# A minibinder on the sheet of a DUF7668 domain

The starting design is a 65-residue minibinder that lays its first strand alongside a strand of the target and rests its first helix on the neighbouring sheet. The target is a DUF7668 domain-containing protein from Bacillus. All structures and binding effects here are computed, not measured.

Target: MNQNETKEIIITSLKPIIQNLVDDNLSILSSNSQIESELTEQDIIEEINLYPGTMTLPPDNAYHNWDKTIHLFEKDKPIKVENLTLTDHLDFDLFFDNKLSDLTLQCNIYEDNHSNLSIKIENIHVL

Starting design: RTTENVYKAKQSQLDYLLRKAGPPEVFEEDGNTVRAYERTRYRFRIEEFYKDGQLYLRIIEEKIN

The predicted pose of the binder on its target:
Amino acid sequence: MNQNETKEIIITSLKPIIQNLVDDNLSILSSNSQIESELTEQDIIEEINLYPGTMTLPPDNAYHNWDKTIHLFEKDKPIKVENLTLTDHLDFDLFFDNKLSDLTLQCNIYEDNHSNLSIKIENIHVL
Amino acid sequence: RTTENVYKAKQSQLDYLLRKAGPPEVFEEDGNTVRAYERTRYRFRIEEFYKDGQLYLRIIEEKIN
Repeated sequence: MNQNETKEIIITSLKPIIQNLVDDNLSILSSNSQIESELTEQDIIEEINLYPGTMTLPPDNAYHNWDKTIHLFEKDKPIKVENLTLTDHLDFDLFFDNKLSDLTLQCNIYEDNHSNLSIKIENIHVL
Repeated sequence: RTTENVYKAKQSQLDYLLRKAGPPEVFEEDGNTVRAYERTRYRFRIEEFYKDGQLYLRIIEEKIN
């Protein structure tokens, strides 16, 4: 799978996650195993509520603006966790009041034994 | 609790992180330049190093209880 195909799969998986954050549907994220075990729903709520303004859906182009609003970092040594391999880290800059913010969603990208990708939220904060 | 992650990186990705993180406290540790940042609920470091011409970023983050 080439890099462009991987990026499109990531975007497709990321959009529902962002929608659920905007809609305050954190229980859905937990039910889908999309939050790392070291992070709680309360941790996420606290960071979002501390940030001024109201989280809004990003424009569609924000998902495609690689190396601007969305960044993929390759891990030096992929880490096996059960049946998954942690391969990359993803940074996505969130929008508040329809404006790009400096609050960043940080995610781990996992690959299973069949090359399917999954995303787990690792953290959310201003760097 | 402390986490450590090492990434293969491009200069543009380092530039991005430095721009977002703002001004650091800078010091030397084991011959490497360390950029350290204090935040309200955590602290973190960005350490850059090269191996075989490839830029690597070591990012260390520690939660403050």

Binder V6 and K8 pair through their backbones with target D76 and E74. Binder Y7, Q13, Y16 and L17 gather around target F73, while binder K20, A21, R39 and F44 meet the target's last residue, L127. Each mutant is made from, and compared with, the best design so far, called the working design. Mutations always refer to the binder.

## The binder's N-terminus

Can I order R1Y, replacing a loop arginine that only grazes target E38, without worrying about losing binding? No, predicted binding drops. The tyrosine finds no lasting partner, and so faint an original contact does little to explain the loss.

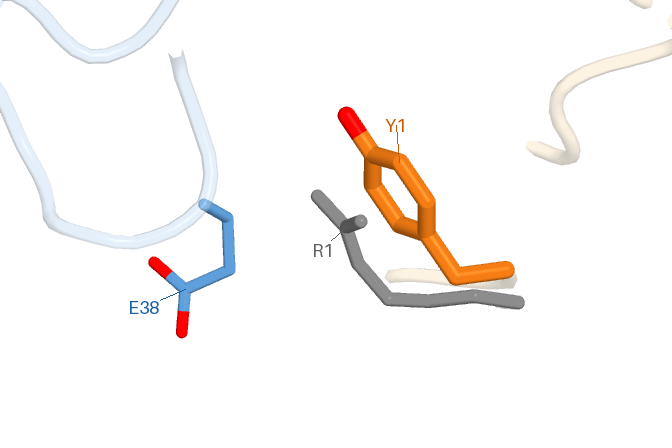
R1Y near target E38, with the old side chain gray, the new one orange and the target's residues blue. Each close-up shows one of several predicted models, with close polar atoms joined by dashes; the discussion ignores those that don't recur across predictions.

## The helix over target F73, and a binder loop

In the first helix, binder Q13 hydrogen-bonds to the backbone of target L72 and leans on target F73. Were the binder to carry Q13I, how would it fare? It is predicted to do worse than the working design. Isoleucine still touches target F73, but its side chain cannot hydrogen-bond, a likely cost. Binder L17 also loses touch with that ring.

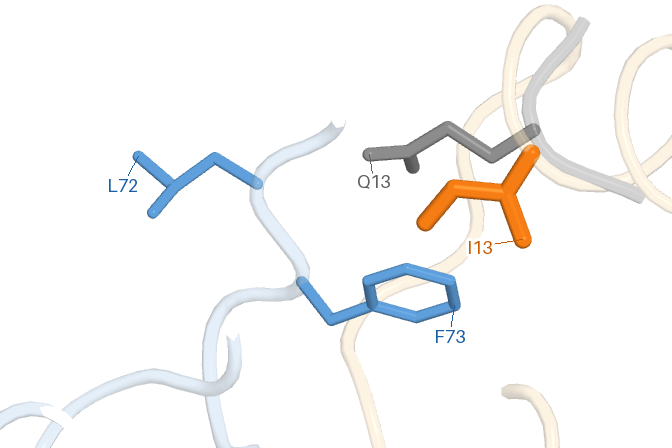
Q13I beside target L72 and F73.

One turn along, binder Y16 lies against target H71 and F73 and hydrogen-bonds to target D93. Assuming Y16N were built, would it beat the working design? Probably not; it is predicted to fall far short. No reliable placement on the target emerges, perhaps because asparagine lacks the ring's breadth and reach.

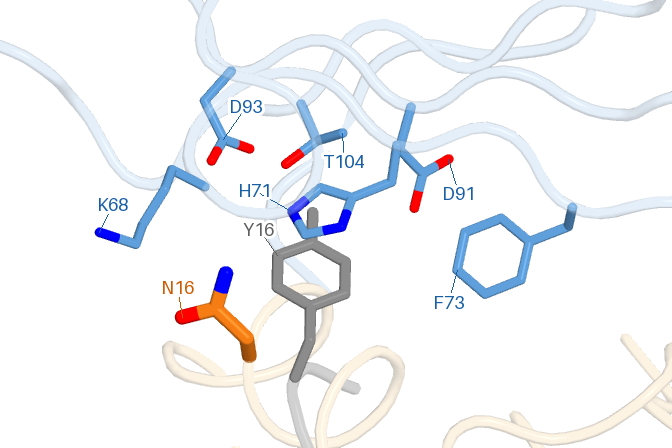
Y16N laid onto the earlier design's pose, with target H71, F73, D91 and D93.

Binder R41, in a loop, forms salt bridges with target E46 and E47. Does R41Y, together with Q13N at the helix's contact with target L72 and F73, strengthen or weaken the complex? It strengthens the modelled complex, and both mutations enter the working design.

Binder N13 keeps the backbone hydrogen bond and the ring contact, so a shorter amide seems to serve here. Binder Y41 has no lasting partner, binder S12 now touches target D67, and binder Y16 moves its hydrogen bond from target D93 to D91. The contacts do not clearly explain the gain, and neither mutation can take the credit alone.

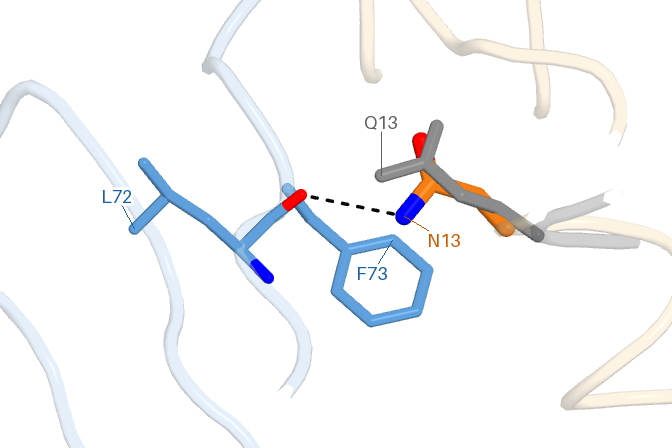
Q13N beside target L72 and F73.

## From the paired strands to the target's C-terminus

Binder N5, in the first strand, hydrogen-bonds to target K75, and binder F44, in the fourth, rests on target L127. Does the mutant with N5Y and F44Y bind more tightly than the working design? No, it is predicted to bind far less tightly, and its placement is uncertain. A ring at position 5 may break the hydrogen bond, or the added hydroxyl at 44 may suit the leucine poorly.

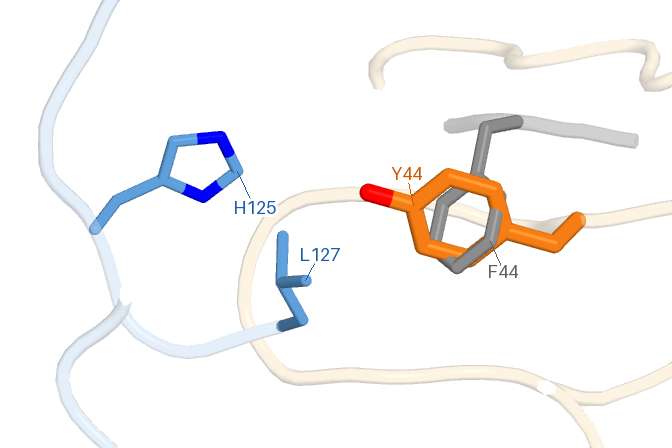
F44Y beside target H125 and L127.

From the helix, binder K20 forms a salt bridge with target D93, hydrogen-bonds to target T104 and, like binder F44, touches target L127. Can I safely order K20E with F44M? No, computed binding drops sharply. The glutamate holds no contact, and the methionine only brushes target L127. Repulsion from target D93 is a plausible cause, though the lost ring may also matter.

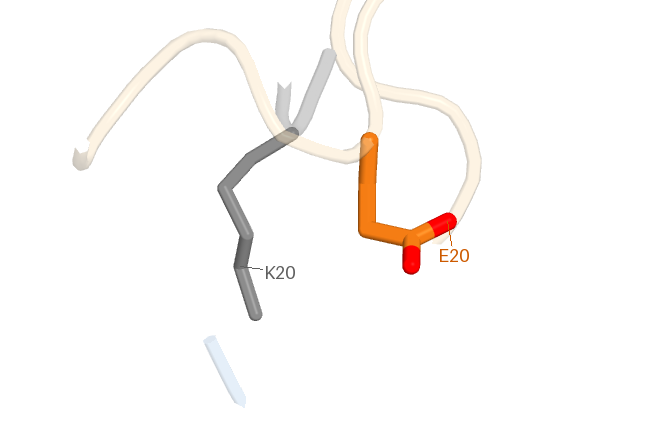
K20E, with the old binder laid onto the new pose and no target residue close enough to draw.

Binder Y16 now covers target H71, F73 and D91, while the binder's loop residue R39 hydrogen-bonds to the backbone of target L127. How would a binder carrying Y16R and R39K fare? Far worse than the working design, by prediction, with no dependable bound arrangement. Arginine may be a poor substitute for an aromatic ring, and lysine may not reproduce the loop's hydrogen bond.

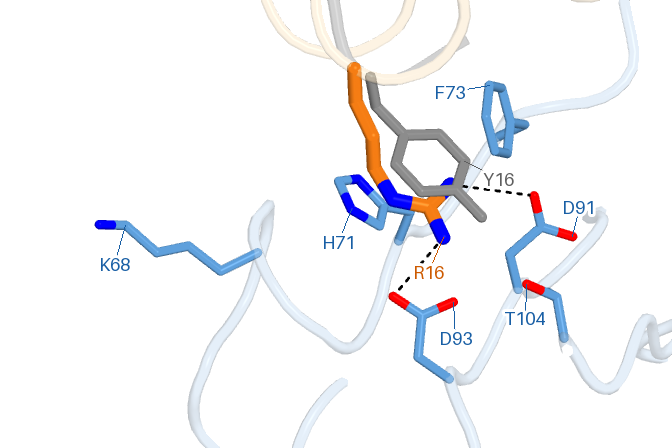
Y16R among target H71, F73, D91 and D93.

Binder K8 pairs with the backbone of target E74, and binder Y42, in the fourth strand, lies on target H125. If K8G with Y42F were built, would it beat the working design? Probably not; expected binding is far weaker, and the binder cannot be placed with confidence. Glycine may make the pairing strand too flexible. Phenylalanine also lacks the hydroxyl of binder Y42, a residue that hydrogen-bonds to the backbone of target V126 in the starting design.

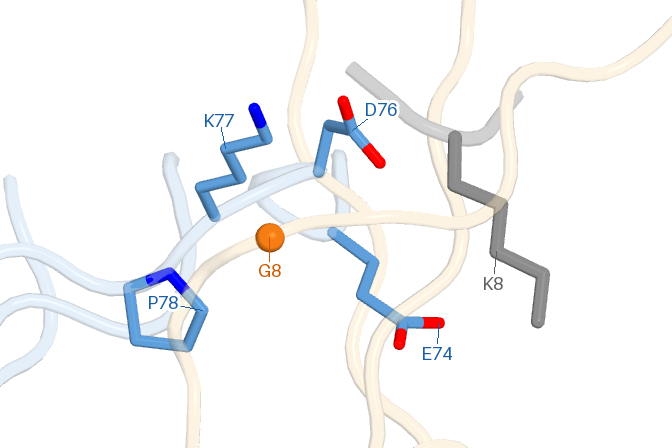
K8G laid onto the earlier design's pose, with target E74, D76, K77 and P78.

## Along target F73 to D76

In the first strand, binder Y7 spreads across target F73, E74, K75 and H89. Does Y7L strengthen or weaken the complex? It greatly weakens the predicted complex. Leucine keeps these partners except target E74, but the binder shifts: its N13 loses the bond to target L72, and its Y16 leaves target F73. The broad ring probably helps seat strand and helix together.

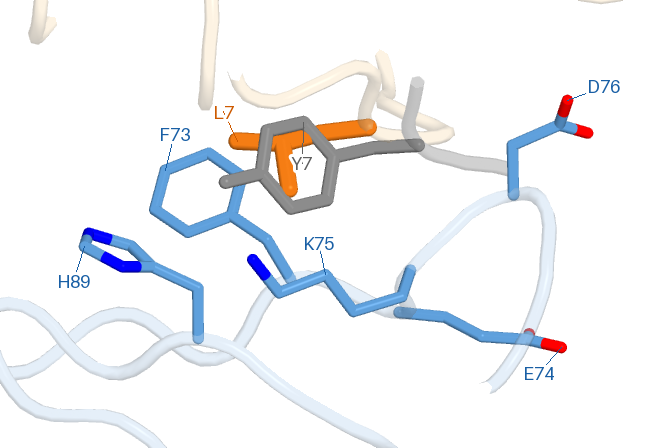
Y7L among target F73, E74, K75 and H89.

Does Y7T, which puts a small polar side chain in place of that same ring, bind more tightly than the working design? No, modelled binding is far weaker. Threonine makes no lasting contact, the binder shifts, and its N5 and V6 lose their hydrogen bonds to target K75 and D76. Threonine generally suits strands, but like leucine it seems unable to fill the tyrosine's place.

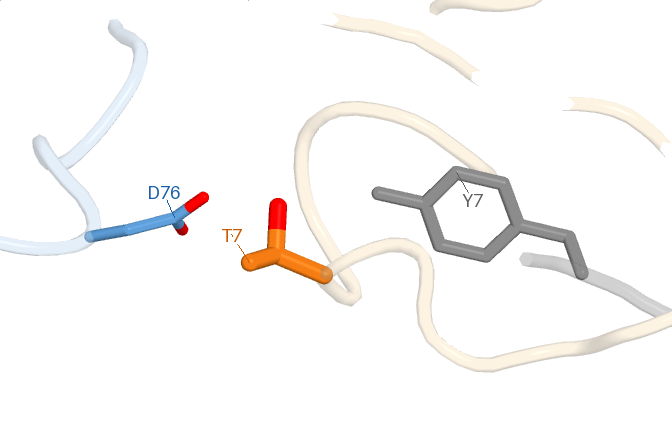
Y7T near target D76, with the old binder laid onto the new pose.

Binder Y56, in the fifth strand, sits against target D76. Can I order Y56R without risking binding? No, binding is predicted to fall steeply, and no trustworthy placement results. A positive charge near an aspartate looks attractive, but the ring's flat surface may matter more, either to the contact or to the binder's own fold.

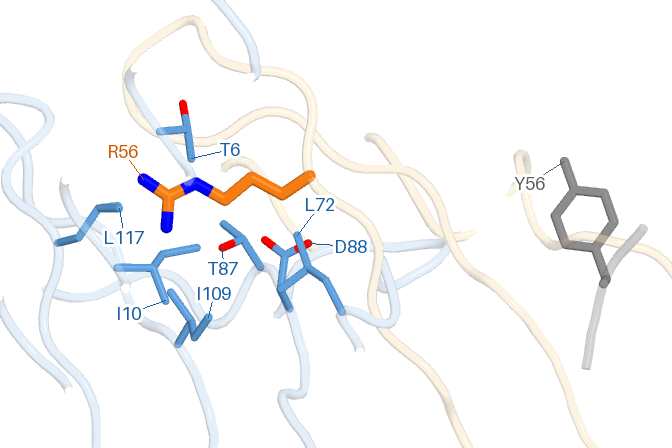
Y56R laid onto the earlier design's pose, with target residues including L72, T87 and D88.

Binder V6 both touches target D76 and pairs with its backbone. Were the binder to carry V6W, how would it compare with the working design? It is expected to bind far worse, and where it would sit is unclear. Valine favors strand geometry, whereas bulky tryptophan may crowd the pairing.

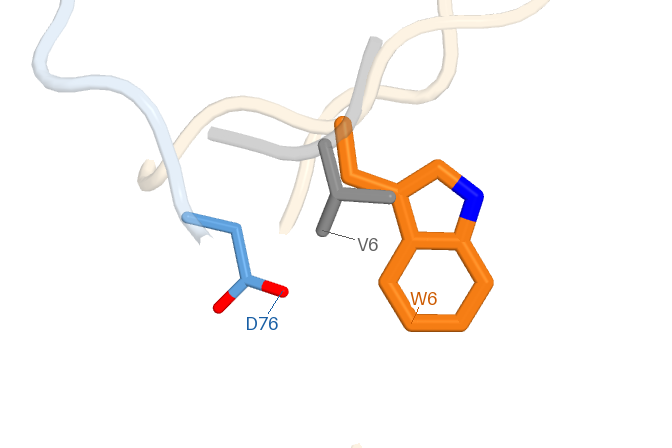
V6W beside target D76.

Binder K8 and R39 hydrogen-bond to the target's backbone at E74 and L127, respectively. Assuming K8E with R39I were built, would it beat the working design? Probably not; the prediction puts it far behind, without a reliable bound structure. Glutamate may be repelled by target E74 and D76, and isoleucine's side chain cannot donate a hydrogen bond. Either could be responsible.

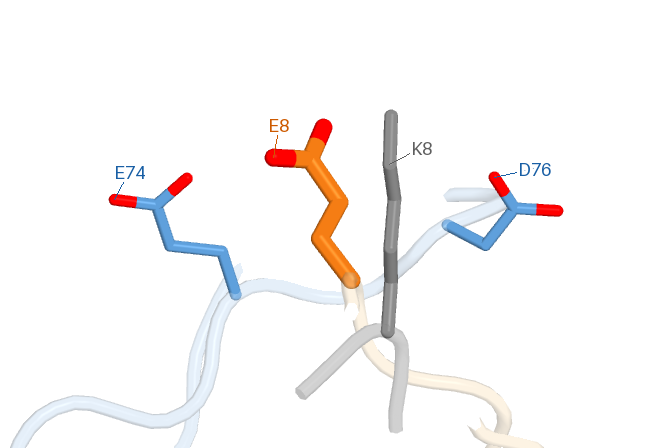
K8E beside target E74 and D76.

## The binder's fourth strand and the loop before it

Binder Y50 lies in the fourth strand and has no regular contact with the target. Does Y50E strengthen or weaken the complex? It is predicted to strengthen it, and Y50E joins the working design. The glutamate does not engage the target either, and binder A21 loses touch with target L127, so the contacts leave this gain unexplained.

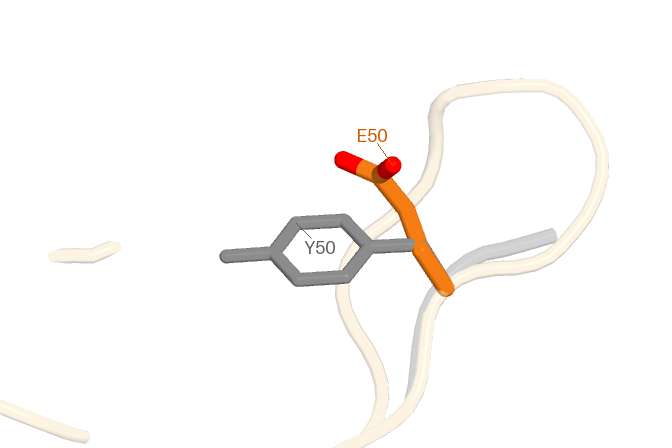
Y50E, with no target residue close enough to draw.

Binder Y41 has no lasting partner, while binder F44 rests on target L127. Does the mutant with Y41R and F44I bind more tightly than the working design? No, it is computed to bind far less tightly. Yet the arginine regains its salt bridges with target E46 and E47, and isoleucine still touches target L127. The contacts do not explain the loss, and they show that added salt bridges need not mean a better prediction.

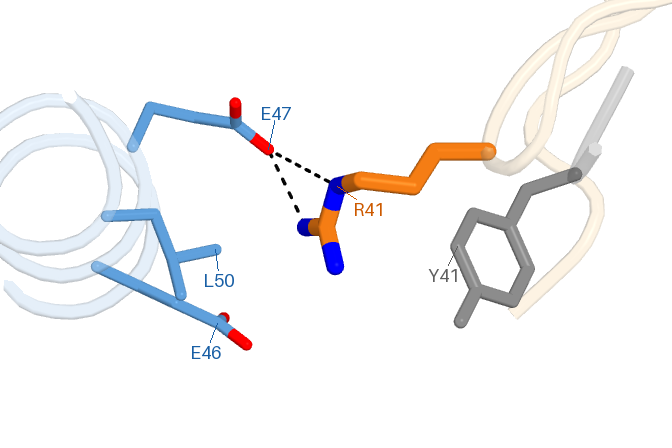
Y41R beside target E46, E47 and L50.

## The helix face and the interface rim

Binder L17, in the helix, presses on target F73, and binder E61, in the fifth strand, just reaches target H125. Can I order L17V with E61I and expect to keep binding? No, predicted binding drops heavily, leaving the placement in doubt. Valine is shorter and less suited to helices than leucine, which may matter, but its effect cannot be separated from that of E61I.

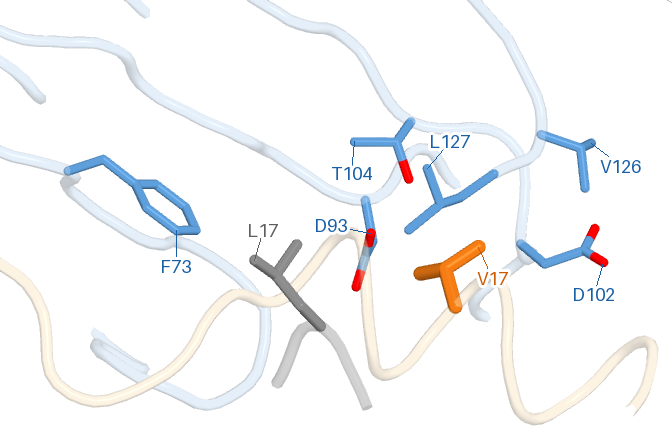
L17V laid onto the earlier design's pose, with target F73, D93, T104 and L127.

In the helix, binder S12 hydrogen-bonds to target D67, and binder Y16 covers target H71 and F73 while bonding to target D91. How would the binder fare with S12Y and Y16S? It is predicted to do far worse than the working design, and no convincing bound structure emerges. Serine probably leaves the aromatic patch uncovered, and a tyrosine one turn earlier may crowd target D67.

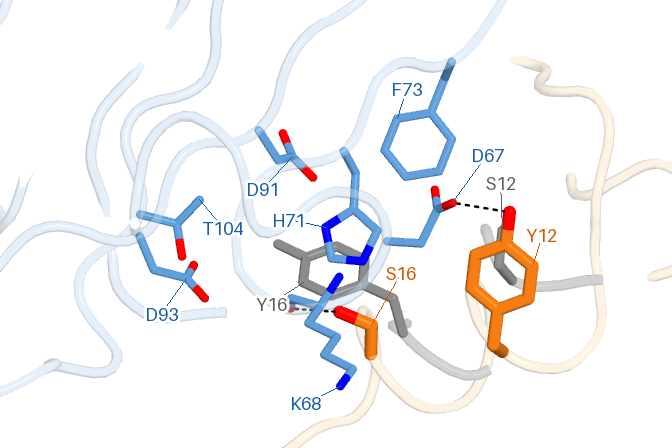
Y16S and S12Y with target D67, H71, F73 and D91.

## The whole interface

The best design carries Q13N, R41Y and Y50E. It is predicted to bind far better than the start, and its interface is modelled with confidence.

Final design: RTTENVYKAKQSNLDYLLRKAGPPEVFEEDGNTVRAYERTYYRFRIEEFEKDGQLYLRIIEEKIN

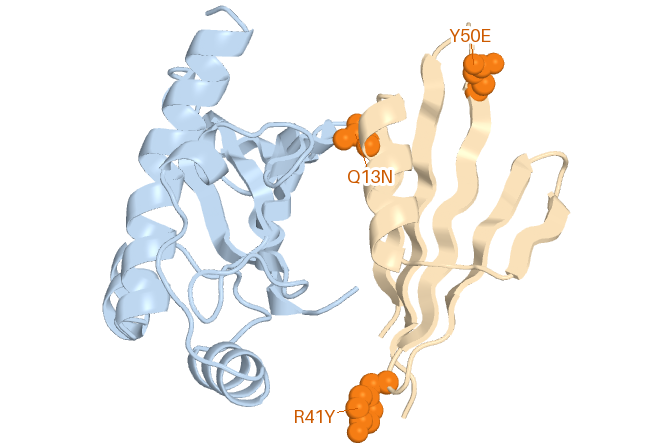
The final complex, with the target pale blue, the binder pale orange and side chains that differ from the start as orange spheres.

The predictions favor a binder strand paired with target E74 and D76, with compact V6, aromatic Y7 and positively charged K8, and with the ring of binder Y56 alongside. On the helix, they favor tyrosine at 16 over target H71 and F73, and an amide at 13 that reaches the backbone of target L72. Single mutations support the choices at binder positions 6, 7, 13, 16 and 56.

Evidence for binder K8 comes only from paired mutations. The same holds for keeping binder N5 at target K75, binder L17 on target F73, binder K20 at target D93, and binder R39, Y42 and F44 around the target's C-terminus. The favored binder Y41 and E50 make no lasting target contact, so their role is unresolved.

The predictions disfavor replacing the binder's tyrosines at 7, 16 and 56 with smaller or charged side chains, adding bulk at 6, and removing the hydrogen bond at 13. More tentatively, they argue against turning binder K8 or K20 into an acid opposite this target's acidic residues.